Q: A glutamate on a loop of the target, a DUF3887 domain-containing protein from a Chitinophagaceae bacterium, sits beside a largely hydrophobic sheet. A 70-residue minibinder is modelled against that site.

Target, possibly one domain of the protein: MKKILFVFLLLSATTLFAQTEQKMGEDFLRSVQEKNFALLKPWLGKNAKTMQEKWNQVVENAHRNGFDVKAVKIKFVTAGEQVPNMPMKTIIAVYEYDGKEWDDLVLMITTGKQPKLVEIPLTSYMFKLDEGRRGKNRID

Starting binder: MSEEKENLKNLYEELKKFFIKILEKMYKEMEEFKKKGGDKEEAKILKEIFFKFFYIAMRILFRFKLFLQQ

The predicted pose of the binder on its target:
Amino acid sequence: MKKILFVFLLLSATTLFAQTEQKMGEDFLRSVQEKNFALLKPWLGKNAKTMQEKWNQVVENAHRNGFDVKAVKIKFVTAGEQVPNMPMKTIIAVYEYDGKEWDDLVLMITTGKQPKLVEIPLTSYMFKLDEGRRGKNRID
Amino acid sequence: MSEEKENLKNLYEELKKFFIKILEKMYKEMEEFKKKGGDKEEAKILKEIFFKFFYIAMRILFRFKLFLQQ
Repeated sequence: MKKILFVFLLLSATTLFAQTEQKMGEDFLRSVQEKNFALLKPWLGKNAKTMQEKWNQVVENAHRNGFDVKAVKIKFVTAGEQVPNMPMKTIIAVYEYDGKEWDDLVLMITTGKQPKLVEIPLTSYMFKLDEGRRGKNRID
Repeated sequence: MSEEKENLKNLYEELKKFFIKILEKMYKEMEEFKKKGGDKEEAKILKEIFFKFFYIAMRILFRFKLFLQQ
């Protein structure tokens, strides 16, 4: 009985951890789609002002003419390769657009029970599909 | 498993080790610069370079791993 309960708790913790990273990716995408920085509040630490400045640039680019950011969907979120002896790690959110194109966004987060955003790279290509990236990351 | 596929997996592992080694060194140097009271604008530039490389390295490894799974 106790061994079965321990295994169930371990599996549940693993599942919850994966759900946390998934939710962070979903909250980030939704915040951009809705132009609502407050949706990122659970994931913000002491660098919220700097983070908002970078987030503003992503939002501006994502809402450009000819791109429907509200049609973007997350396929999955996965962990980047582990770098030892650092207080941060990466997650990789894989997005698709129109069912045929995909891109990825690497988010840098703290290594803790409650991860926080550390950095949004200004070189994110998710929202620059018009810069010759369209068609290169096809699913078919 | 073909020899070509195994060679590519070995290349992936070597590339990963190389990127991780560089990232650890860059982070350590960045932290030491701040601890020694280094110039704030230079520290900001170092941090931006570090984050860009970290992003690029992880994205390369991810796409390489996807390629290996084909």

How do they meet?

A: That glutamate, E81, is surrounded by the binder's Y12, K16, L61 and K65. Binder helix 1 follows the target loop from E81 to P87, while helix 2 crosses the sheet and reaches the acidic D103 and D104. All structures and binding outcomes here are computed, not measured. Each step is compared with the reference, the best design so far.

Q: What does the binder swap K65->N do?

A: Predicted binding is reduced. On helix 2, K65 forms a salt bridge with the target's E81. Asparagine is shorter and neutral, and makes no lasting contact, so the charge pair appears useful. The starting design remains the reference.

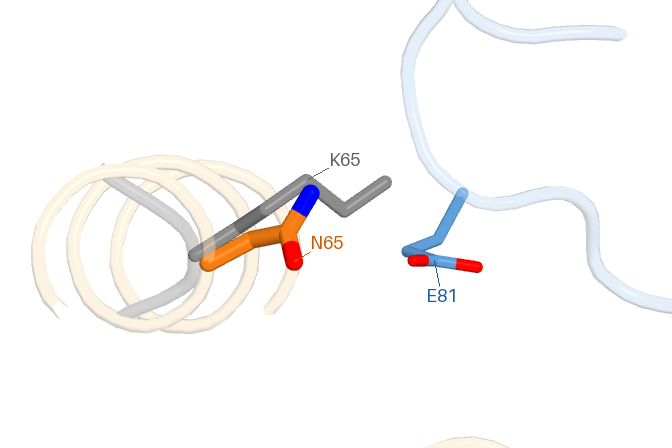
K65->N beside the target's E81, with the old side chain gray, the new one orange and target residues blue. Here and below, any dashes link polar atoms that lie close in one sampled model; the discussion ignores those that don't recur across predictions.

Q: And F62->Q with R63->G?

A: The pair is computed to be strongly unfavorable. The binder's F62 covers the target's F76, T78, I92, V94 and D104, whereas glutamine touches only I92. Glycine gives up R63's packing on W102, salt bridges to D103 and D104, and hydrogen bond to N137, and may also loosen helix 2. Either swap could account for the drop, and neither is kept.

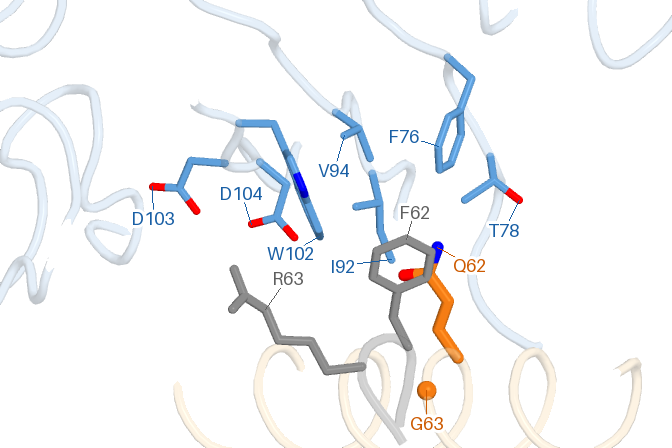
F62->Q and R63->G with the target's F76, I92, W102, D103 and D104.

Q: On helix 1, what about I20->E and E24->G?

A: Together they reduce predicted binding and are dropped. The binder's I20 rests on the target's V83. Glutamate keeps that contact and adds P84, but brings a negative charge near E81. Position 24 only grazes the loop before and after. Repulsion or a floppier helix may outweigh the new contacts that binder Y55 makes with M108 and E119.

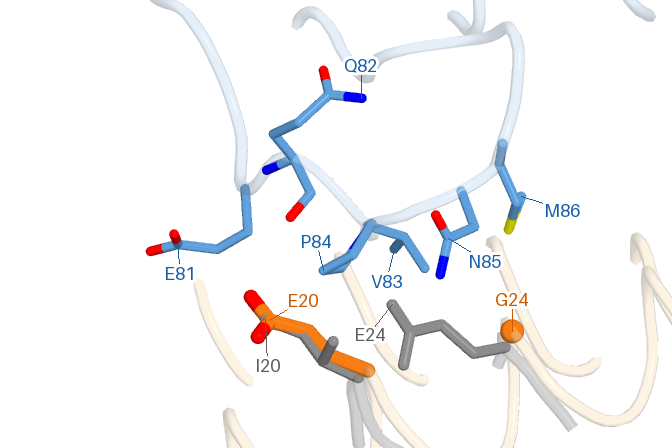
I20->E and E24->G along the target loop from E81 to M86.

Q: How does Y55->A fare?

A: Predicted binding is improved, and this becomes the reference. In the middle of helix 2, tyrosine lies against the target's V106, P121 and T123, while alanine keeps just V106. Lost contacts do not explain a gain. Perhaps the ring crowds this spot, or alanine steadies the helix.

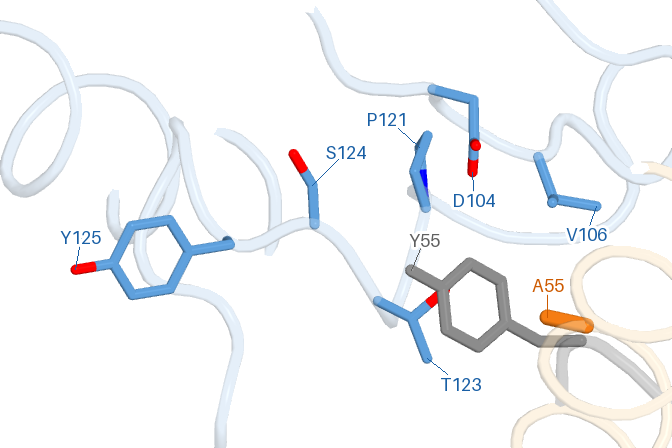
Y55->A near the target's V106, P121 and T123.

Q: What follows from Y12->P and R59->F?

A: Predicted binding is sharply reduced, and the binder can no longer be placed reliably. In the reference, Y12 hydrogen-bonds to the target's E81, and R59 pairs with D103 and D104. Proline tends to break helices, and phenylalanine cannot balance an acidic patch. Both are plausible causes, and both are discarded.

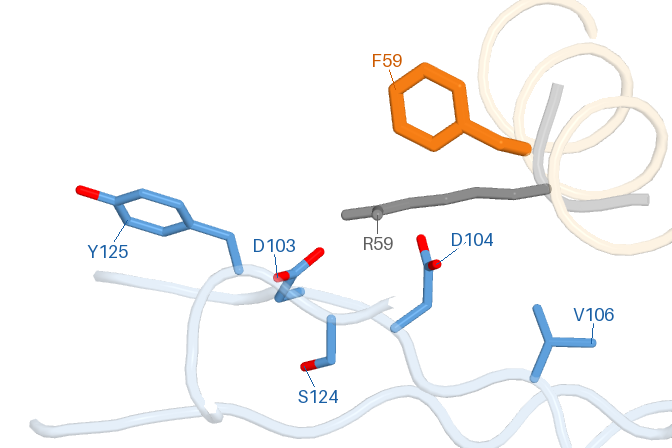
R59->F, laid onto the earlier design's pose, by the target's D103, D104 and V106.

Q: Take K16->L with F51->I.

A: Predicted binding is essentially unchanged, so the reference stays. Leucine still leans on the target's E81, without K16's salt bridge. On helix 2, isoleucine meets M108, V118 and E119, just as F51 does. Unless the effects cancel, neither that salt bridge nor that ring seems essential.

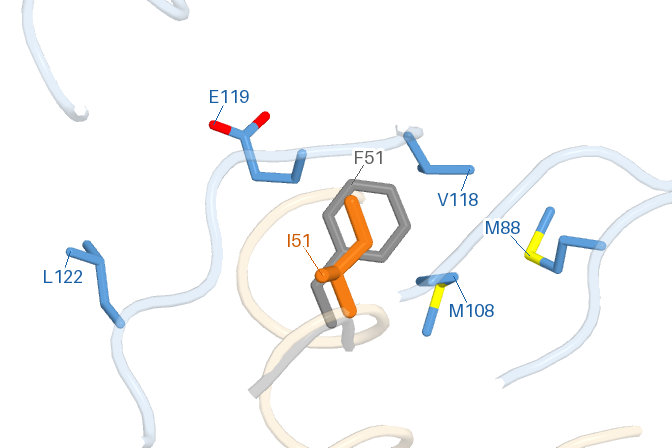
F51->I against the target's M108, V118 and E119.

Q: What about K52->N and F62->L?

A: This pair is computed to be favorable and joins the reference. The binder's K52 has no stable partner, but asparagine hydrogen-bonds to the backbone of the target's L122. Leucine keeps T78 and I92 while releasing F76 and V94, and the binder's L66 now covers F76. R63 loses its salt bridge to D103. The smaller hydrophobe may let the helix end settle, though the credit cannot be divided.

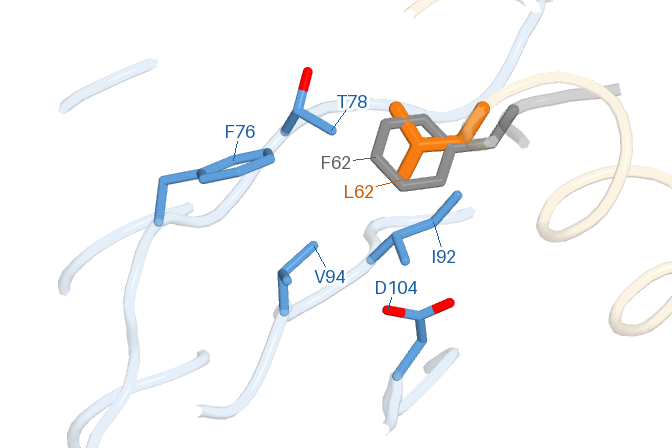
F62->L among the target's F76, T78, I92 and V94.

Q: And L61->W?

A: It is computed to be highly unfavorable, so leucine stays. Both side chains pack from helix 2 against the target's E81, and farther along, the binder's F51 loses V118. That modest change hardly explains so large a fall, but the bulky indole may disturb how the helix sits.

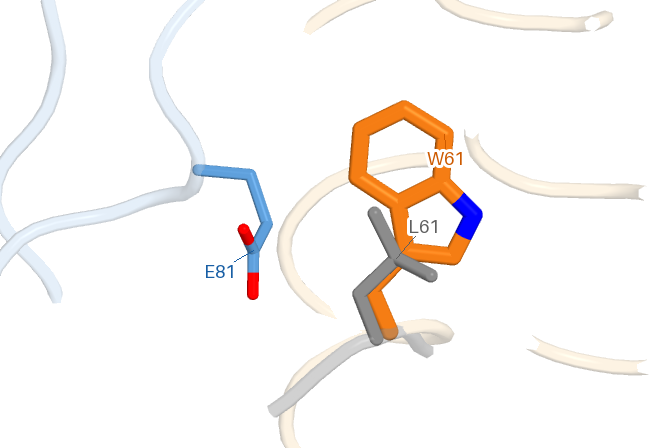
L61->W next to the target's E81.

Q: How do E24->D and M58->I turn out?

A: Predicted binding is greatly reduced, and neither carries forward. Aspartate gains a hydrogen bond to the target's N85. On helix 2, M58 fits against G80, E81 and T90, whereas isoleucine touches E81 and I92. The binder shifts, with Y12 losing E81 and both I20 and L23 losing V83. A branched side chain may fit poorly where flexible methionine lies, although the aspartate could contribute.

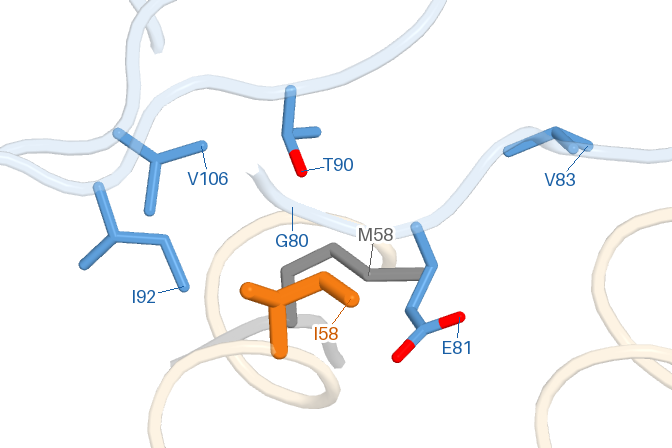
M58->I with the target's G80, E81, T90 and I92.

Q: What of E24->F with L61->E?

A: The combination is computed to be unfavorable and is set aside. Phenylalanine adds packing on the target's N85. The new glutamate hydrogen-bonds to E81's backbone but puts like charges together, and the binder's Y12 and K65 lose their bonds to E81. Binder F54 also slips off M88. Disruption around E81 is a likely cost.

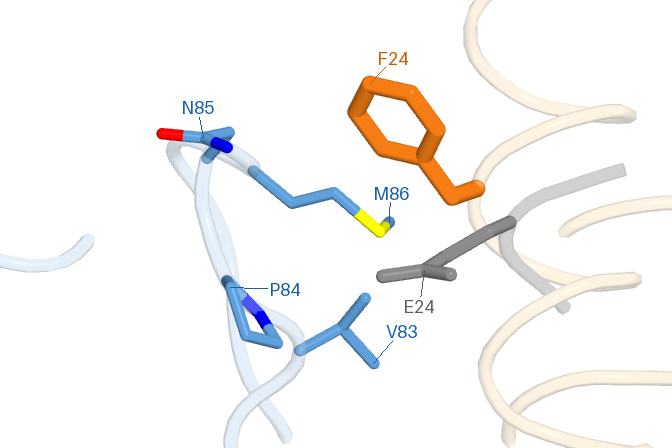
E24->F beside the target's V83, P84, N85 and M86.

Q: Consider Y27->I and F54->I.

A: With these, predicted binding is reduced, and the reference holds. The binder's Y27 packs on the target's M86 and P87, which isoleucine scarcely reaches. F54 spans V83, M86, M88, T90 and M108, but its replacement keeps only M86 and M108. The smaller side chains probably leave this hydrophobic patch underfilled, though their shares are unknown.

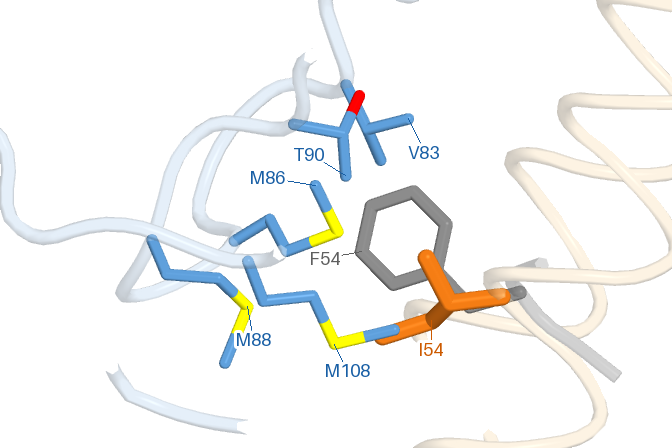
F54->I facing the target's V83, M86, M88, T90 and M108.

Q: What happens with K16->E and A55->Q?

A: They are computed to be unfavorable and are not adopted. At binder position 16, attraction to the target's E81 turns into repulsion. Glutamine meets the same V106 and P121 that alanine touches in this reference, adding bulk without new partners. Charge, crowding or both may be responsible.

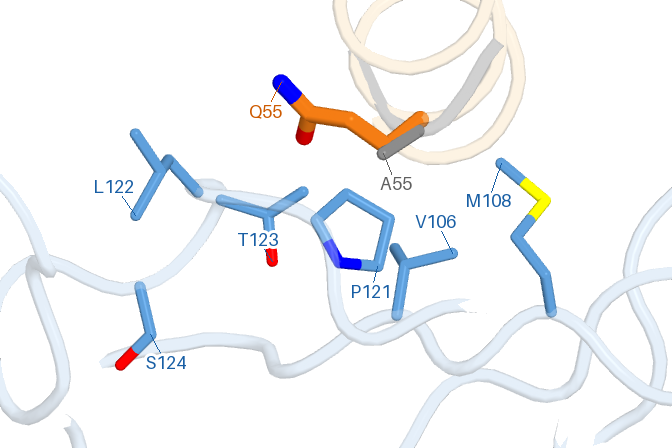
A55->Q near the target's V106 and P121.

Q: And N52->I alone?

A: Predicted binding is about the same, and asparagine stays. Isoleucine loses the hydrogen bond to the target's L122 backbone and finds no steady replacement. That bond therefore seems to matter little, and is an unlikely explanation for the earlier gain from K52->N with F62->L.

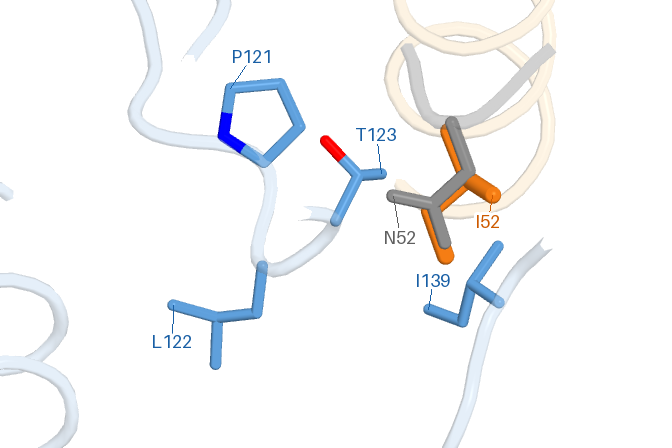
N52->I by the target's P121, L122 and T123.

Q: How about Y12->I and M58->W?

A: Predicted binding is reduced by a wide margin, and both are rejected. Isoleucine cannot make Y12's hydrogen bond to the target's E81. Tryptophan keeps G80 and E81, bonds to E81's backbone and trades T90 for V83. Meanwhile the binder's L23, F54 and L61 lose V83, M86 and E81 respectively. Despite gains elsewhere, the large ring may displace its neighbors, and the missing hydroxyl may add to the cost.

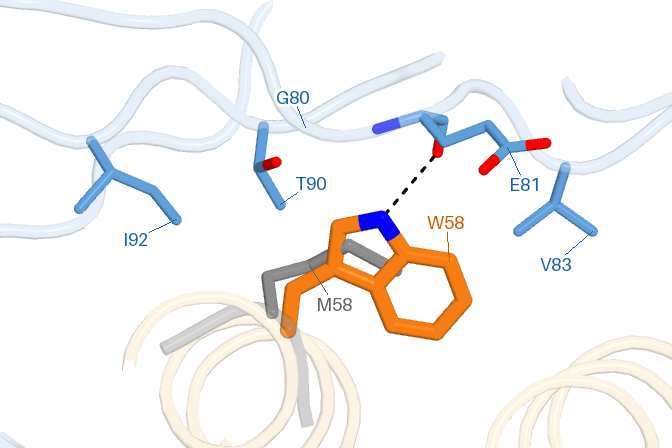
M58->W among the target's G80, E81, V83 and T90.

Q: What does R59->K do?

A: It leaves predicted binding practically unchanged, and the reference keeps arginine. Lysine retains the salt bridge to the target's D103 and packing on D104, but loses the D104 salt bridge, the V106 contact and a hydrogen bond to T123's backbone. A positive charge near the acids may be enough.

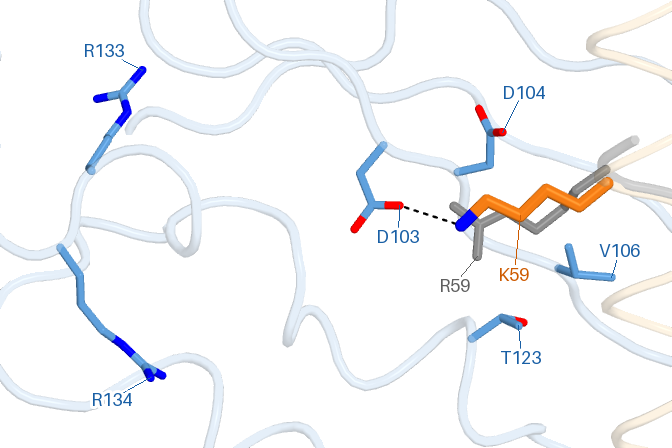
R59->K with the target's D103, D104, V106 and T123.

Q: And I20->D with F54->Y?

A: Predicted binding is improved, making this the new reference. Aspartate touches the target's P84 instead of V83, while tyrosine preserves all of phenylalanine's partners. The binder's K16 exchanges its E81 salt bridge for a hydrogen bond to Q82's backbone, E24 reaches P84, and F51 gains M88. The loop may sit more snugly, but neither swap is tested alone.

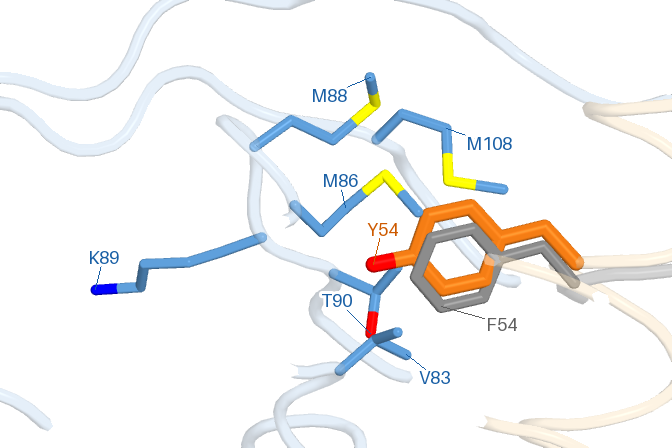
F54->Y against the target's V83, M86, M88, T90 and M108.

Q: What about D20->P and L62->Q?

A: These are computed to be unfavorable, leaving the reference as it is. Proline contacts the target's V83 instead of P84, and glutamine keeps I92 but loses T78. The binder's E24 gains a hydrogen bond to N85, yet Y12 and K65 lose their bonds to E81, and K16 its bond to Q82. A distorted helix 1 or a polar group on the hydrophobic sheet could explain it.

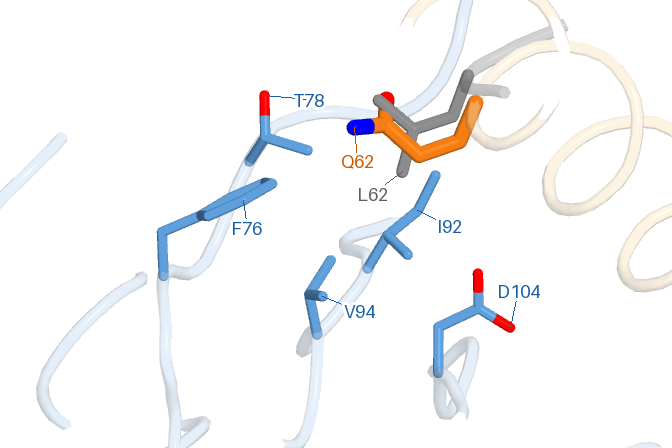
L62->Q near the target's T78 and I92.

Q: Which design is best overall?

A: The one carrying I20->D, K52->N, F54->Y, Y55->A and F62->L. Its predicted binding is greatly improved over the start, and its interface is modelled with confidence.

Final binder: MSEEKENLKNLYEELKKFFDKILEKMYKEMEEFKKKGGDKEEAKILKEIFFNFYAIAMRILLRFKLFLQQ

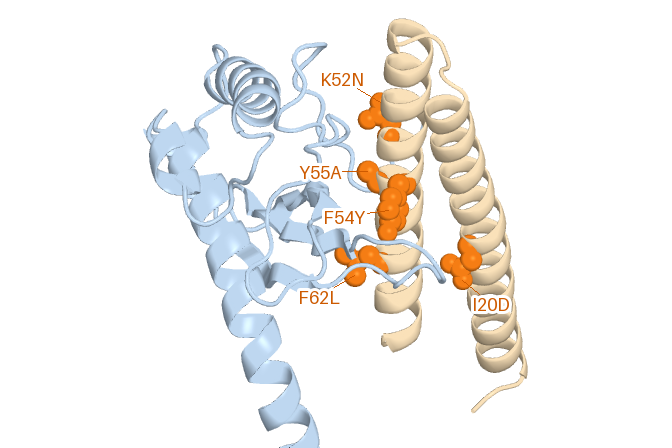
The whole final complex, with the target pale blue, the binder pale orange and side chains that differ from the start as orange spheres.

Q: What does this target want from a binder?

A: Around the target's E81, the predictions favor lysine at binder position 65, leucine at 61, flexible methionine at 58 and tyrosine at 12. For the hydrophobic patch around M86 and M108, they favor aromatics at 27 and 54, with either phenylalanine or isoleucine at 51. Position 55 does best small, facing V106 and P121, and the best design has leucine at 62 over T78 and I92. Near D103 and D104, they favor arginine or lysine at 59 and arginine at 63. Position 52 accepts asparagine or isoleucine.

The predictions disfavor acids close to E81, although aspartate at 20, facing P84, is accommodated. They also argue against tryptophan at 58 or 61, isoleucine at 58, glutamine at 62, and proline or glycine within the helices. Many of these preferences come from paired swaps, so the firmest are those isolated by a single swap: lysine over asparagine at 65, leucine over tryptophan at 61, and alanine over tyrosine at 55.